# Designing a nanobody against glutathione S-transferase U12

The target is the C-terminal domain of glutathione S-transferase U12 from Arabidopsis thaliana. The site is mostly helical, with aromatic and charged side chains and some adjoining loops.

Target sequence: LPSERAFARFWAHFVDGKLFESIDAVAGAKDDAARMTLAGNLMENLAALEEAFQKSSKGGDFFGGGNIGFVDITVGAIVGPISVIEAFSGVKFLRPDTTPGLIQWAEKFRAHEAVKPYMPTVAEFIEFAKKKF

Starting nanobody: EVQLVESGGGLVQPGRSLTLSCAASGFTVSDNVVGWYRQAPGKQRELVAAIFIQITVYADSVKGRFTISRDNAKNSIYLQMNSLRPEDTALYYCAAGLNYDSPADYWGQGTQVTVSS

Co-folded model of the target and the binder:
């Protein structure tokens, strides 16, 4: 058998590529006008992720359904970075009208016993980002 | 029974195009991660392109040249390969990563693409 699952490679590519590139683009925008344009791209990627979450979770709290799984760990890498750019930009990217599932998912992911000990708090992420700006 | 059957490989000159097809049975392509992988001699199998819902991903080496698509009515996926290069020479596999309950991925037998003058 292959040493790496096909769905794992798909999610790793999506997160490392489209998601982080759009997050980094917003974080690095030189002014508010550029940031708003780049924010549109990130919101599109998050809307696509929301649809995938609804399909994969089948009503459960996590991408794998009722239990945290590999996809949740992979996608969960964006939770901190999204919170940081929301704090510095004043723009909400996880929104009740467009990404209701991801809002609830991010809360459950951050609080999960398997994740919480290894996850920097939002405050810790913001402190790091302040040193860069 | 899950089956993935690739077709469309062949010998082509650099700069030309090919379309690979993969007919799936035993599962629904629209409900699952499905995609194309390739393995050149002496190298590890690598992701080329994959699709789930409206998300597509591509290896950096093929972005802008290859396009994955899905036909839900035919339960099939396709890979349009444009501007082919000798380094695209490989055995191309269709693969599906079914949901979390599946113990392993499913793979086709592969279709050879050879790009040579």
């Amino acid at each position: 058998l292959p040493s790496e699952r096909a769905f794992a490679r798909f999610w790793a590519h999506f997160v490392d590529g489209k998601l982080f590139e759009s997050i980094d683009a917003v974080a690095g925008a030189k002014d508010d006008a550029a940031r708003m344009t780049l924010a549109g791209n990130l919101m599109e990627n998050l809307a696509a992720l929301e649809e995938a979450f609804q399909k994969s979770s089948k009503g459960g709290d996590f991408f794998g359904g009722g239990n945290i799984g590999f996809v949740d760990i992979t996608v969960g890498a964006i939770v901190g970075p999204i919170s940081v750019i929301e704090a510095f930009s004043g723009v909400k990217f996880l929104r009740p009208d467009t990404t209701p599932g991801l809002i609830q998912w991010a809360e459950k992911f951050r609080a999960h016993e398997a994740v919480k000990p290894y996850m920097p708090t939002v405050a810790e992420f913001i402190e790091f980002a302040k040193k860069k700006f | 029974e899950v089956q993935l059957v690739e077709s469309g490989g062949g010998l082509v000159q650099p700069g030309r195009s090919l379309t690979l097809s993969c007919a799936a049975s035993g599962f629904t392509v629209s409900d699952n991660v499905v995609g194309w992988y390739r393995q050149a001699p002496g190298k590890q199998r690598e992701l080329v392109a994959a699709i789930f819902i409206q998300i597509t991903v591509y290896a950096d080496s093929v972005k802008g040249r290859f396009t994955i698509s899905r036909d839900n009515a035919k339960n099939s996926i396709y890979l349009q390969m444009n501007s082919l290069r000798p380094e695209d020479t490989a055995l191309y596999y269709c693969a599906a990563g079914l949901n979390y309950d599946s113990p392993a991925d499913y793979w086709g037998q592969g279709t050879q693409v050879t790009v040579s003058s």

Residues are numbered sequentially along each chain, not by an antibody scheme. CDR1, CDR2 and CDR3 are the nanobody's binding loops. All structures and binding effects here are computed rather than measured, and may be mistaken. Each trial makes substitutions in the current lead, the best nanobody so far.

## Trial 1: Leu98Glu/Tyr100Phe

Problem: In CDR3, Leu98 grazes target Phe7, while Tyr100 rests against target Phe7, Phe63, Gly64 and Val71. What follows from adding a charge and removing a hydroxyl?

Solution: Predicted affinity is lower than for the starting design. Glu98 finds no steady partner, and Phe100 shifts to target Trp11 and Ser56. Either that shift or an unpaired charge could be responsible.

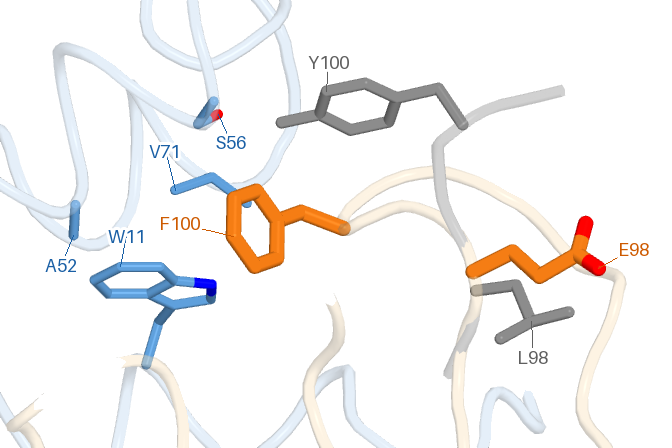
Leu98Glu/Tyr100Phe near target Trp11, Ser56 and Val71, with old side chains (gray) overlaid on the new pose (orange) and target residues in blue. In every panel, a dashed line is a polar contact in that particular model; the text goes by what most predictions agree on, which may be fewer bonds.

## Trial 2: Gly97Ile/Pro103Gln

Problem: CDR3's Gly97 lightly touches target Ala6 and Phe7, and Pro103 brushes target Arg5. Do larger side chains help?

Solution: The variant scores far below the current lead and cannot be placed reliably on the target. Glycine and proline both influence backbone shape, so replacing them with this pair may distort the loop.

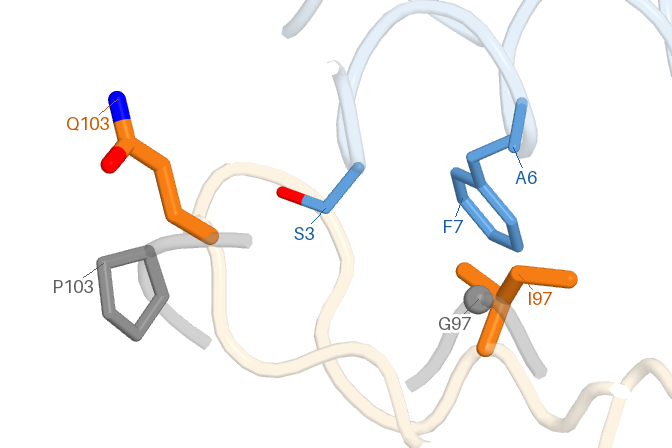
Gly97Ile/Pro103Gln with target Ser3, Ala6 and Phe7.

## Trial 3: Ala50Ile/Gln54Tyr/Gly97Ile/Asn99Gln

Problem: In CDR2, Ala50 sits against target Phe10 and Gln54 hydrogen-bonds to target Glu51. In CDR3, Gly97 skims target Ala6 and Phe7, and Asn99 target Arg5 and Lys58. How does enlarging all four fare?

Solution: The calculation strongly disfavors it, and no dependable pose emerges. Ile97, branched close to the backbone, is a suspect shared with the previous trial, but it is not tested alone.

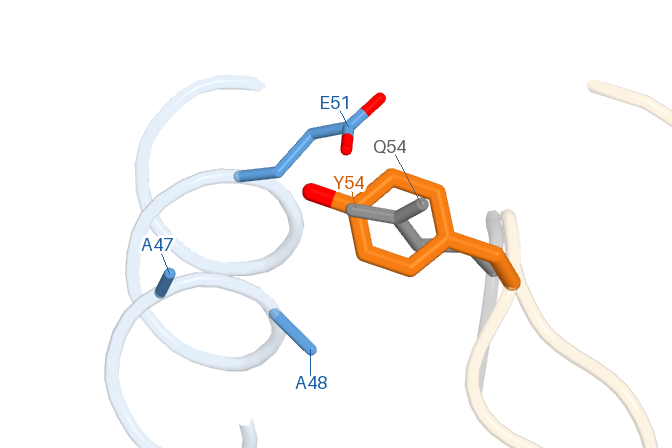
Gln54Tyr overlaid on the earlier pose, with target Ala47, Ala48 and Glu51.

## Trial 4: Ile55Leu/Tyr100Phe

Problem: CDR2's Ile55 nestles among target Phe10, Phe14 and Ala48, and Tyr100 meets the patch around target Phe63. Do two conservative substitutions matter?

Solution: This is a much poorer predicted binder, with an uncertain pose. Leucine matches isoleucine in size but branches differently, so shape may matter at position 55, although Phe100 could share the blame.

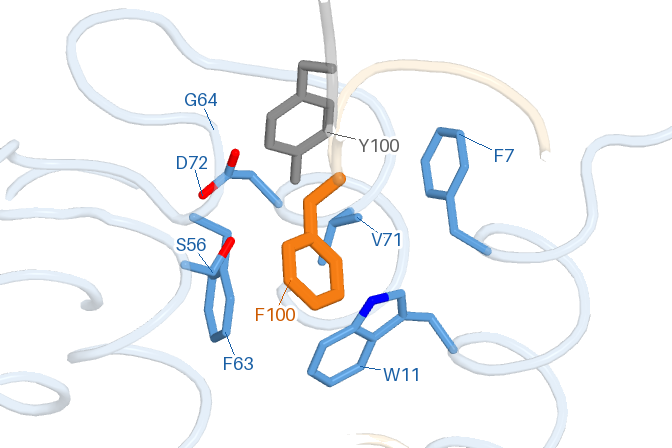
Tyr100Phe overlaid on the earlier pose, with target Phe7, Phe63, Gly64 and Val71.

## Trial 5: Ile55Pro/Pro103Glu

Problem: Ile55 contacts target Phe10, Phe14 and Ala48, while Pro103 lies by target Arg5. What happens with proline at the first position and an acid at the second?

Solution: Predicted affinity is far lower, and the model settles on no clear placement. Proline restricts the backbone and has less reach than isoleucine, which may spoil the hydrophobic fit.

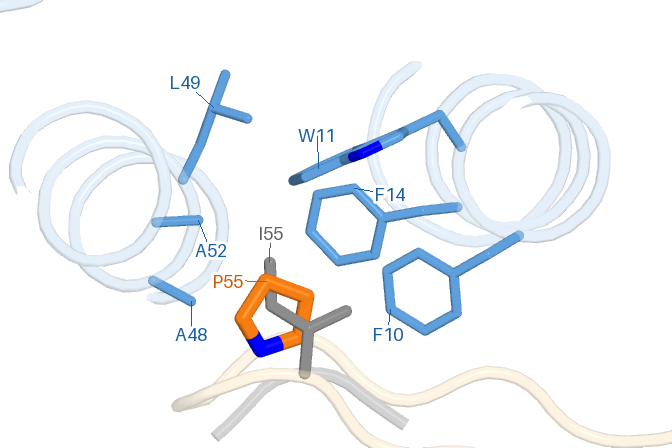
Ile55Pro with target Phe10, Phe14 and Ala48.

## Trial 6: Gly97Asp/Ser102Gly

Problem: Gly97 just reaches target Ala6 and Phe7, and the backbone of Ser102 hydrogen-bonds to target Arg5. How does CDR3 respond to losing one glycine and gaining another?

Solution: The pair is computed to be unfavorable. Asp97 lies against target Phe7, an awkward partner for a charge, and Gly102 has no lasting contact. Binder Tyr100 trades target Phe63 for Ser56, while binder Leu47 and Thr56 lose target His13 and Lys18, respectively, suggesting a wider disturbance.

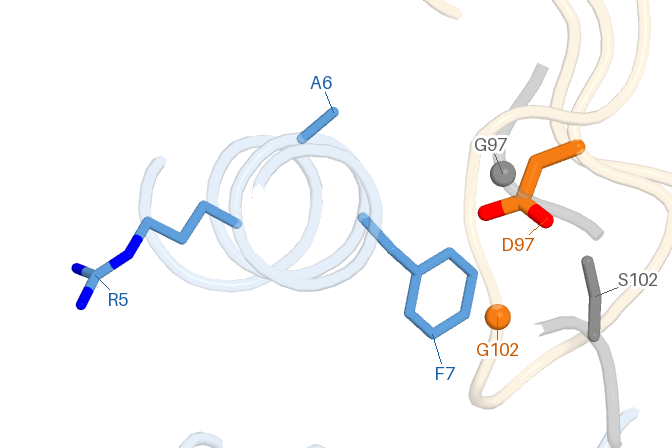
Gly97Asp/Ser102Gly with target Arg5, Ala6 and Phe7.

## Trial 7: Val57Leu/Pro103Asp

Problem: CDR2's Val57 touches target Phe10, His13 and Phe14, and Pro103 grazes target Arg5. What do a longer hydrophobic side chain and an acid bring?

Solution: The design scores below the current lead. Leu57 loses target Phe14, and Asp103 forms no salt bridge. Despite new packing elsewhere, binder Thr56 loses its backbone bond to target Lys18, so leucine may unseat this stretch of CDR2.

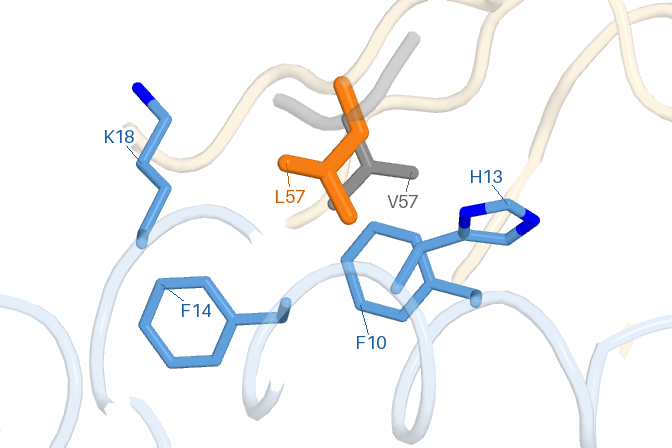
Val57Leu with target Phe10, His13, Phe14 and Lys18.

## Trial 8: Tyr100Ser/Ser102Tyr

Problem: Tyr100 leans on target Phe7, Phe63, Gly64 and Val71, and Ser102 bonds through its backbone to target Arg5. Can they trade side chains?

Solution: The swap gives a poorer predicted binder. Its pose is too uncertain for contacts to explain the result, though serine offers much less packing surface at position 100.

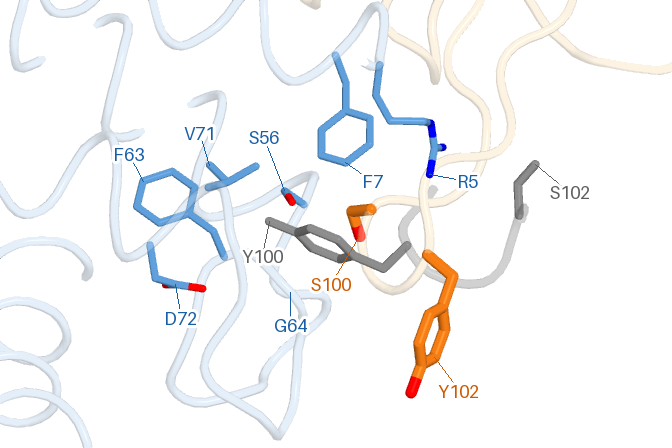
Tyr100Ser/Ser102Tyr overlaid on the earlier pose, with target Arg5, Phe7, Phe63 and Val71.

## Trial 9: Ile55Val/Tyr58Arg/Leu98Val/Tyr100Phe

Problem: Ile55 and Tyr100 occupy the patches around target Phe14 and Phe63, while Tyr58 and Leu98 only brush target His13 and Phe7. What comes of trimming three side chains and adding an arginine?

Solution: The combination is strongly disfavored by the calculation and yields no trustworthy pose. Valine may underfill the space at position 55, but the other substitutions cloud that inference.

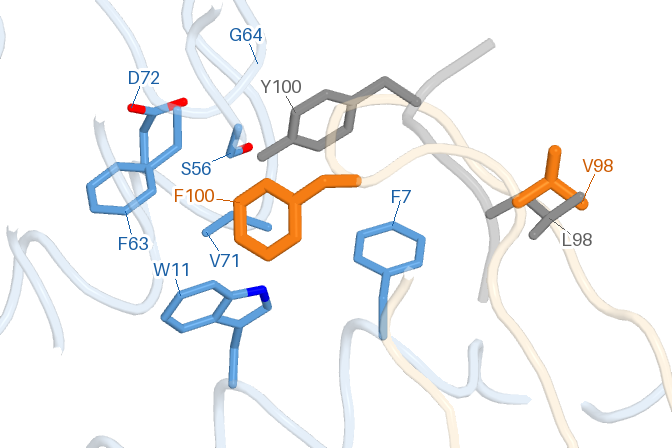
Leu98Val/Tyr100Phe overlaid on the earlier pose, with target Phe7, Trp11, Phe63 and Val71.

## Trial 10: Asp31Gln/Val33Met/Phe52Ile/Ala104Asn

Problem: In CDR1, Asp31 forms a salt bridge with target Lys55, and Val33 meets target Phe7 and Phe10. CDR2's Phe52 contacts target Phe10, Trp11, Ala52 and Lys55, and CDR3's Ala104 skims target Arg5. How does changing all three loops turn out?

Solution: It scores far below the current lead, with no reliable placement. Removing both the salt bridge's negative charge and a well-packed aromatic ring is a plausible cause.

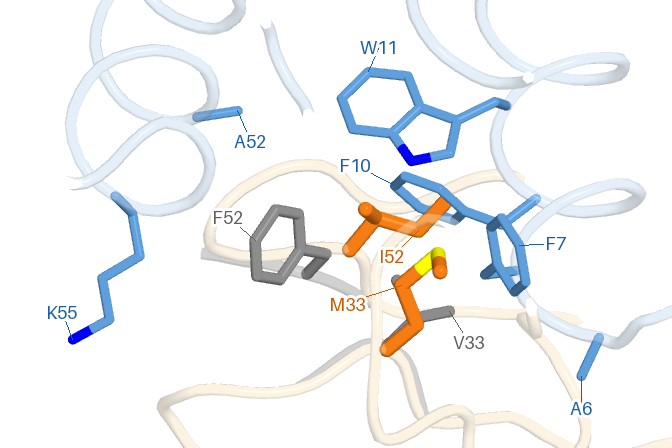
Val33Met/Phe52Ile overlaid on the earlier pose, with target Phe7, Phe10, Trp11 and Lys55.

## Trial 11: Ile53Leu/Gln54Lys/Tyr100Ile/Pro103Leu

Problem: In CDR2, Ile53 rests on target Glu51 and Lys55, and Gln54 hydrogen-bonds to that glutamate. Tyr100 covers the patch around target Phe63, and Pro103 brushes target Arg5. What is the net effect of replacing them?

Solution: Predicted affinity is higher, and all four substitutions enter the current lead. Lys54 forms a salt bridge with target Glu51, and Leu53 adds target Ala52. Ile100 only grazes target Ser56 and Gly64, as Leu103 does target Glu4, and binder Asp105 stops packing against target Arg5. Better charge pairing and packing in CDR2 may outweigh the looser CDR3, though no substitution is isolated.

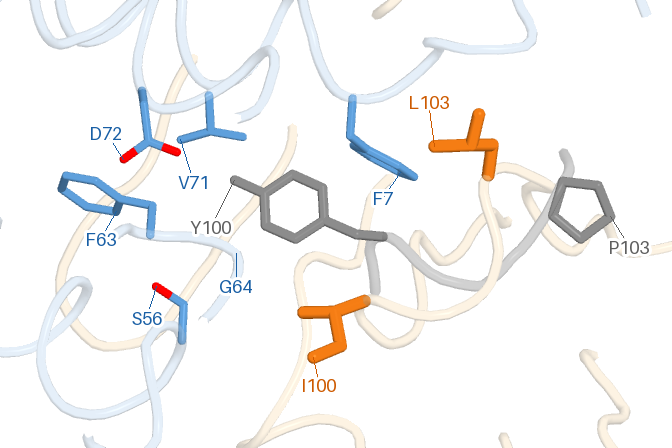
Tyr100Ile/Pro103Leu with target Phe7, Ser56, Phe63 and Gly64.

## Trial 12: Val33Pro/Phe52Gln/Gly97Gln/Ala104Tyr

Problem: Val33 and Phe52 together cover target Phe7, Phe10, Trp11, Ala52 and Lys55. Gly97 skims target Phe7, and Ala104 has no regular partner. Does this set suit the site?

Solution: It is computed to be highly unfavorable. Pro33 keeps only target Phe7 and Gln52 only target Phe10. Gln97 settles against target Phe7, and Tyr104 brushes target Glu4. Loss of the ring at binder position 52, as in trial 10, is the likeliest explanation.

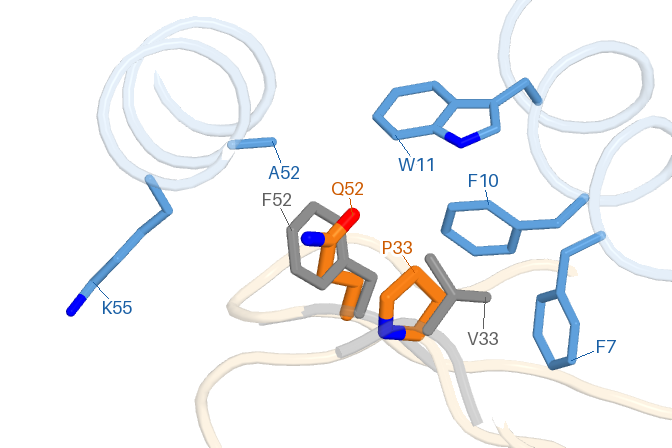
Val33Pro/Phe52Gln with target Phe7, Phe10, Trp11, Ala52 and Lys55.

## Trial 13: Gly35Ile/Val57Trp

Problem: CDR1's Gly35 hardly reaches target Phe7, while Val57 sits against target Phe10, His13 and Phe14. Is added bulk useful here?

Solution: The result is a poorer predicted binder. Ile35 meets target Ala6, and Trp57 gains target Arg9 but loses Phe14. Contacts shift elsewhere too, and binder Tyr37 loses its hydrogen bond to the backbone of target Ala6. The larger residues may push the nanobody out of position.

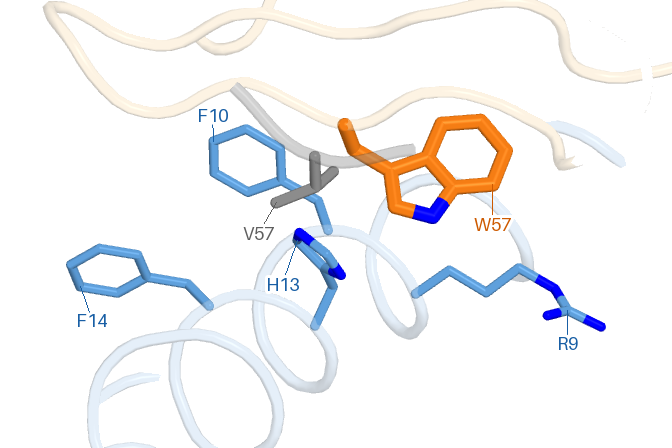
Val57Trp with target Arg9, Phe10, His13 and Phe14.

## Trial 14: Gly97Gln/Asp105Glu

Problem: Gly97 grazes target Phe7, and Asp105, also in CDR3, makes only glancing contact with target Ser3, Glu4, Ala6 and Phe7. What does extra reach do?

Solution: The calculation favors this pair, and both are carried forward. Gln97 lies against target Phe7, while Glu105 packs against target Ala6 and Phe7 and hydrogen-bonds to their backbone. Glutamate's extra methylene probably brings its carboxylate to the exposed amides at the start of the helix.

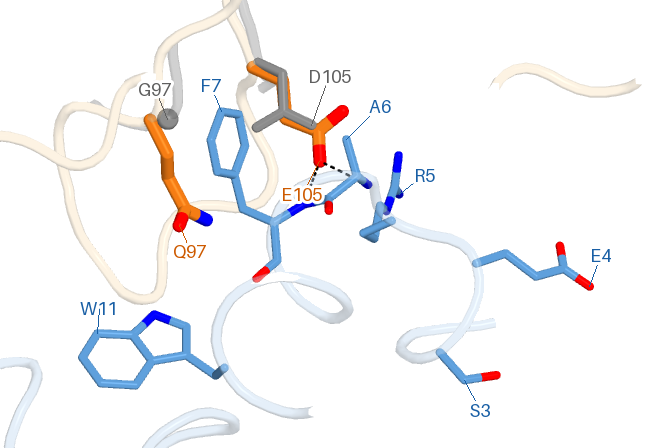
Gly97Gln/Asp105Glu with target Arg5, Ala6 and Phe7.

## Trial 15: Ile55Thr/Asp101Ser

Problem: Ile55 contacts target Phe10, Phe14 and Ala48. CDR3's Asp101 hydrogen-bonds to the backbone of target Gly64 and Val71 and touches Gly69, but sits near the like charge of target Asp72. How do two small hydroxyl-bearing residues compare?

Solution: Predicted affinity is much lower, and the pose is unresolved. Any relief of repulsion is probably outweighed by putting a polar group in a hydrophobic patch, disturbing the aspartate's bonds, or both.

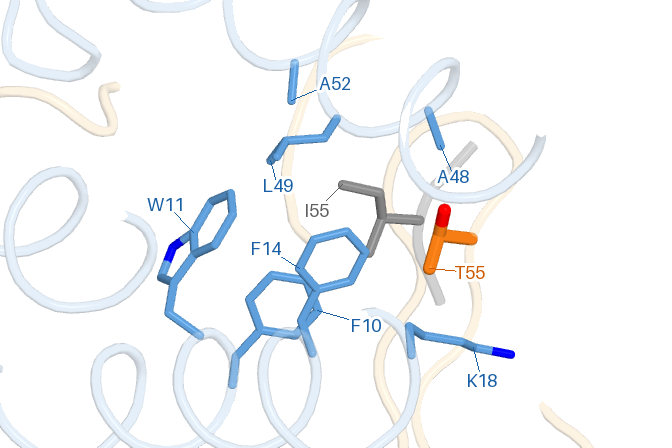
Ile55Thr with target Phe10, Phe14 and Ala48.

## Trial 16: Val33Pro/Thr56Ile

Problem: Val33 touches target Phe7 and Phe10, and CDR2's Thr56 hydrogen-bonds to target Lys18 through both backbone and side chain. What follows from proline and isoleucine here?

Solution: The variant scores above the current lead and replaces it. Pro33 retains only target Phe7, and Ile56 only the backbone bond, so the contacts do not explain the gain. Pro33 and Gln97 both appeared in trial 12, which further suggests that its loss involved Phe52Gln or Ala104Tyr.

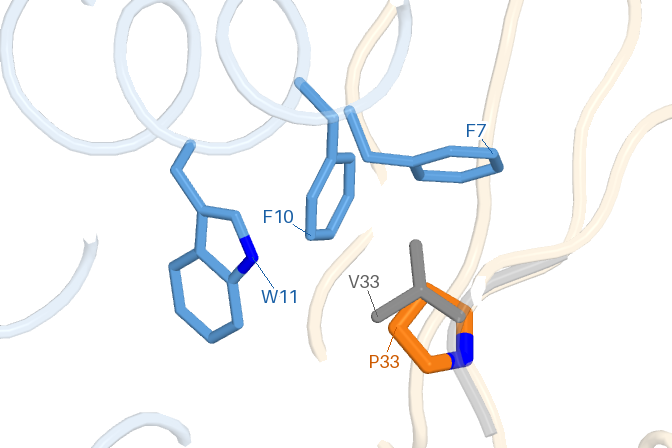
Val33Pro with target Phe7, Phe10 and Trp11.

## The final design

The best design carries Val33Pro/Ile53Leu/Gln54Lys/Thr56Ile/Gly97Gln/Tyr100Ile/Pro103Leu/Asp105Glu. It is a far better predicted binder than the start, and its interface is modelled with confidence.

Final sequence: EVQLVESGGGLVQPGRSLTLSCAASGFTVSDNPVGWYRQAPGKQRELVAAIFLKIIVYADSVKGRFTISRDNAKNSIYLQMNSLRPEDTALYYCAAQLNIDSLAEYWGQGTQVTVSS

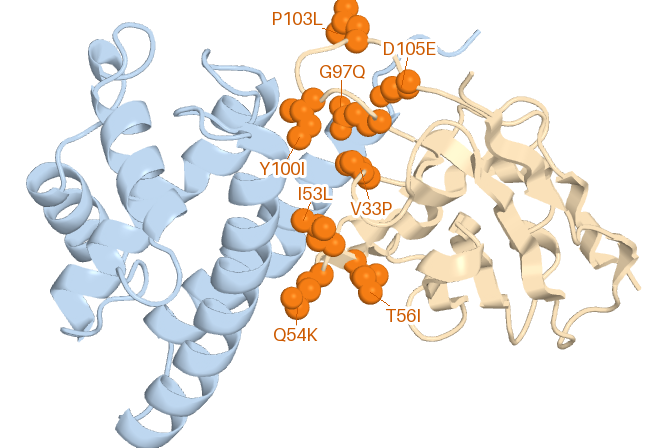
The final complex, with the target pale blue, the binder pale orange and the substituted side chains as orange spheres.

## What this target wants

The predictions favor a closely fitted hydrophobic core in CDR2: aromatic Phe52, branched Ile55 and compact Val57, together covering target Phe10, Trp11, His13 and Phe14. Around it, they favor complementary charges, with binder Asp31 facing target Lys55 and binder Lys54 facing target Glu51. Binder position 56 keeps its backbone bond to target Lys18 without needing a hydroxyl.

At target Ala6 and Phe7, the favored design combines packing with hydrogen bonds to the target backbone from binder Tyr37 and Glu105, while binder Pro33 and Gln97 also rest against target Phe7.

The calculation disfavors every variant that replaces binder Phe52 or Ile55, enlarges Val57, or puts isoleucine or aspartate at 97 or phenylalanine or serine at 100. These are the changes to avoid, bearing in mind that each was tested only alongside other substitutions.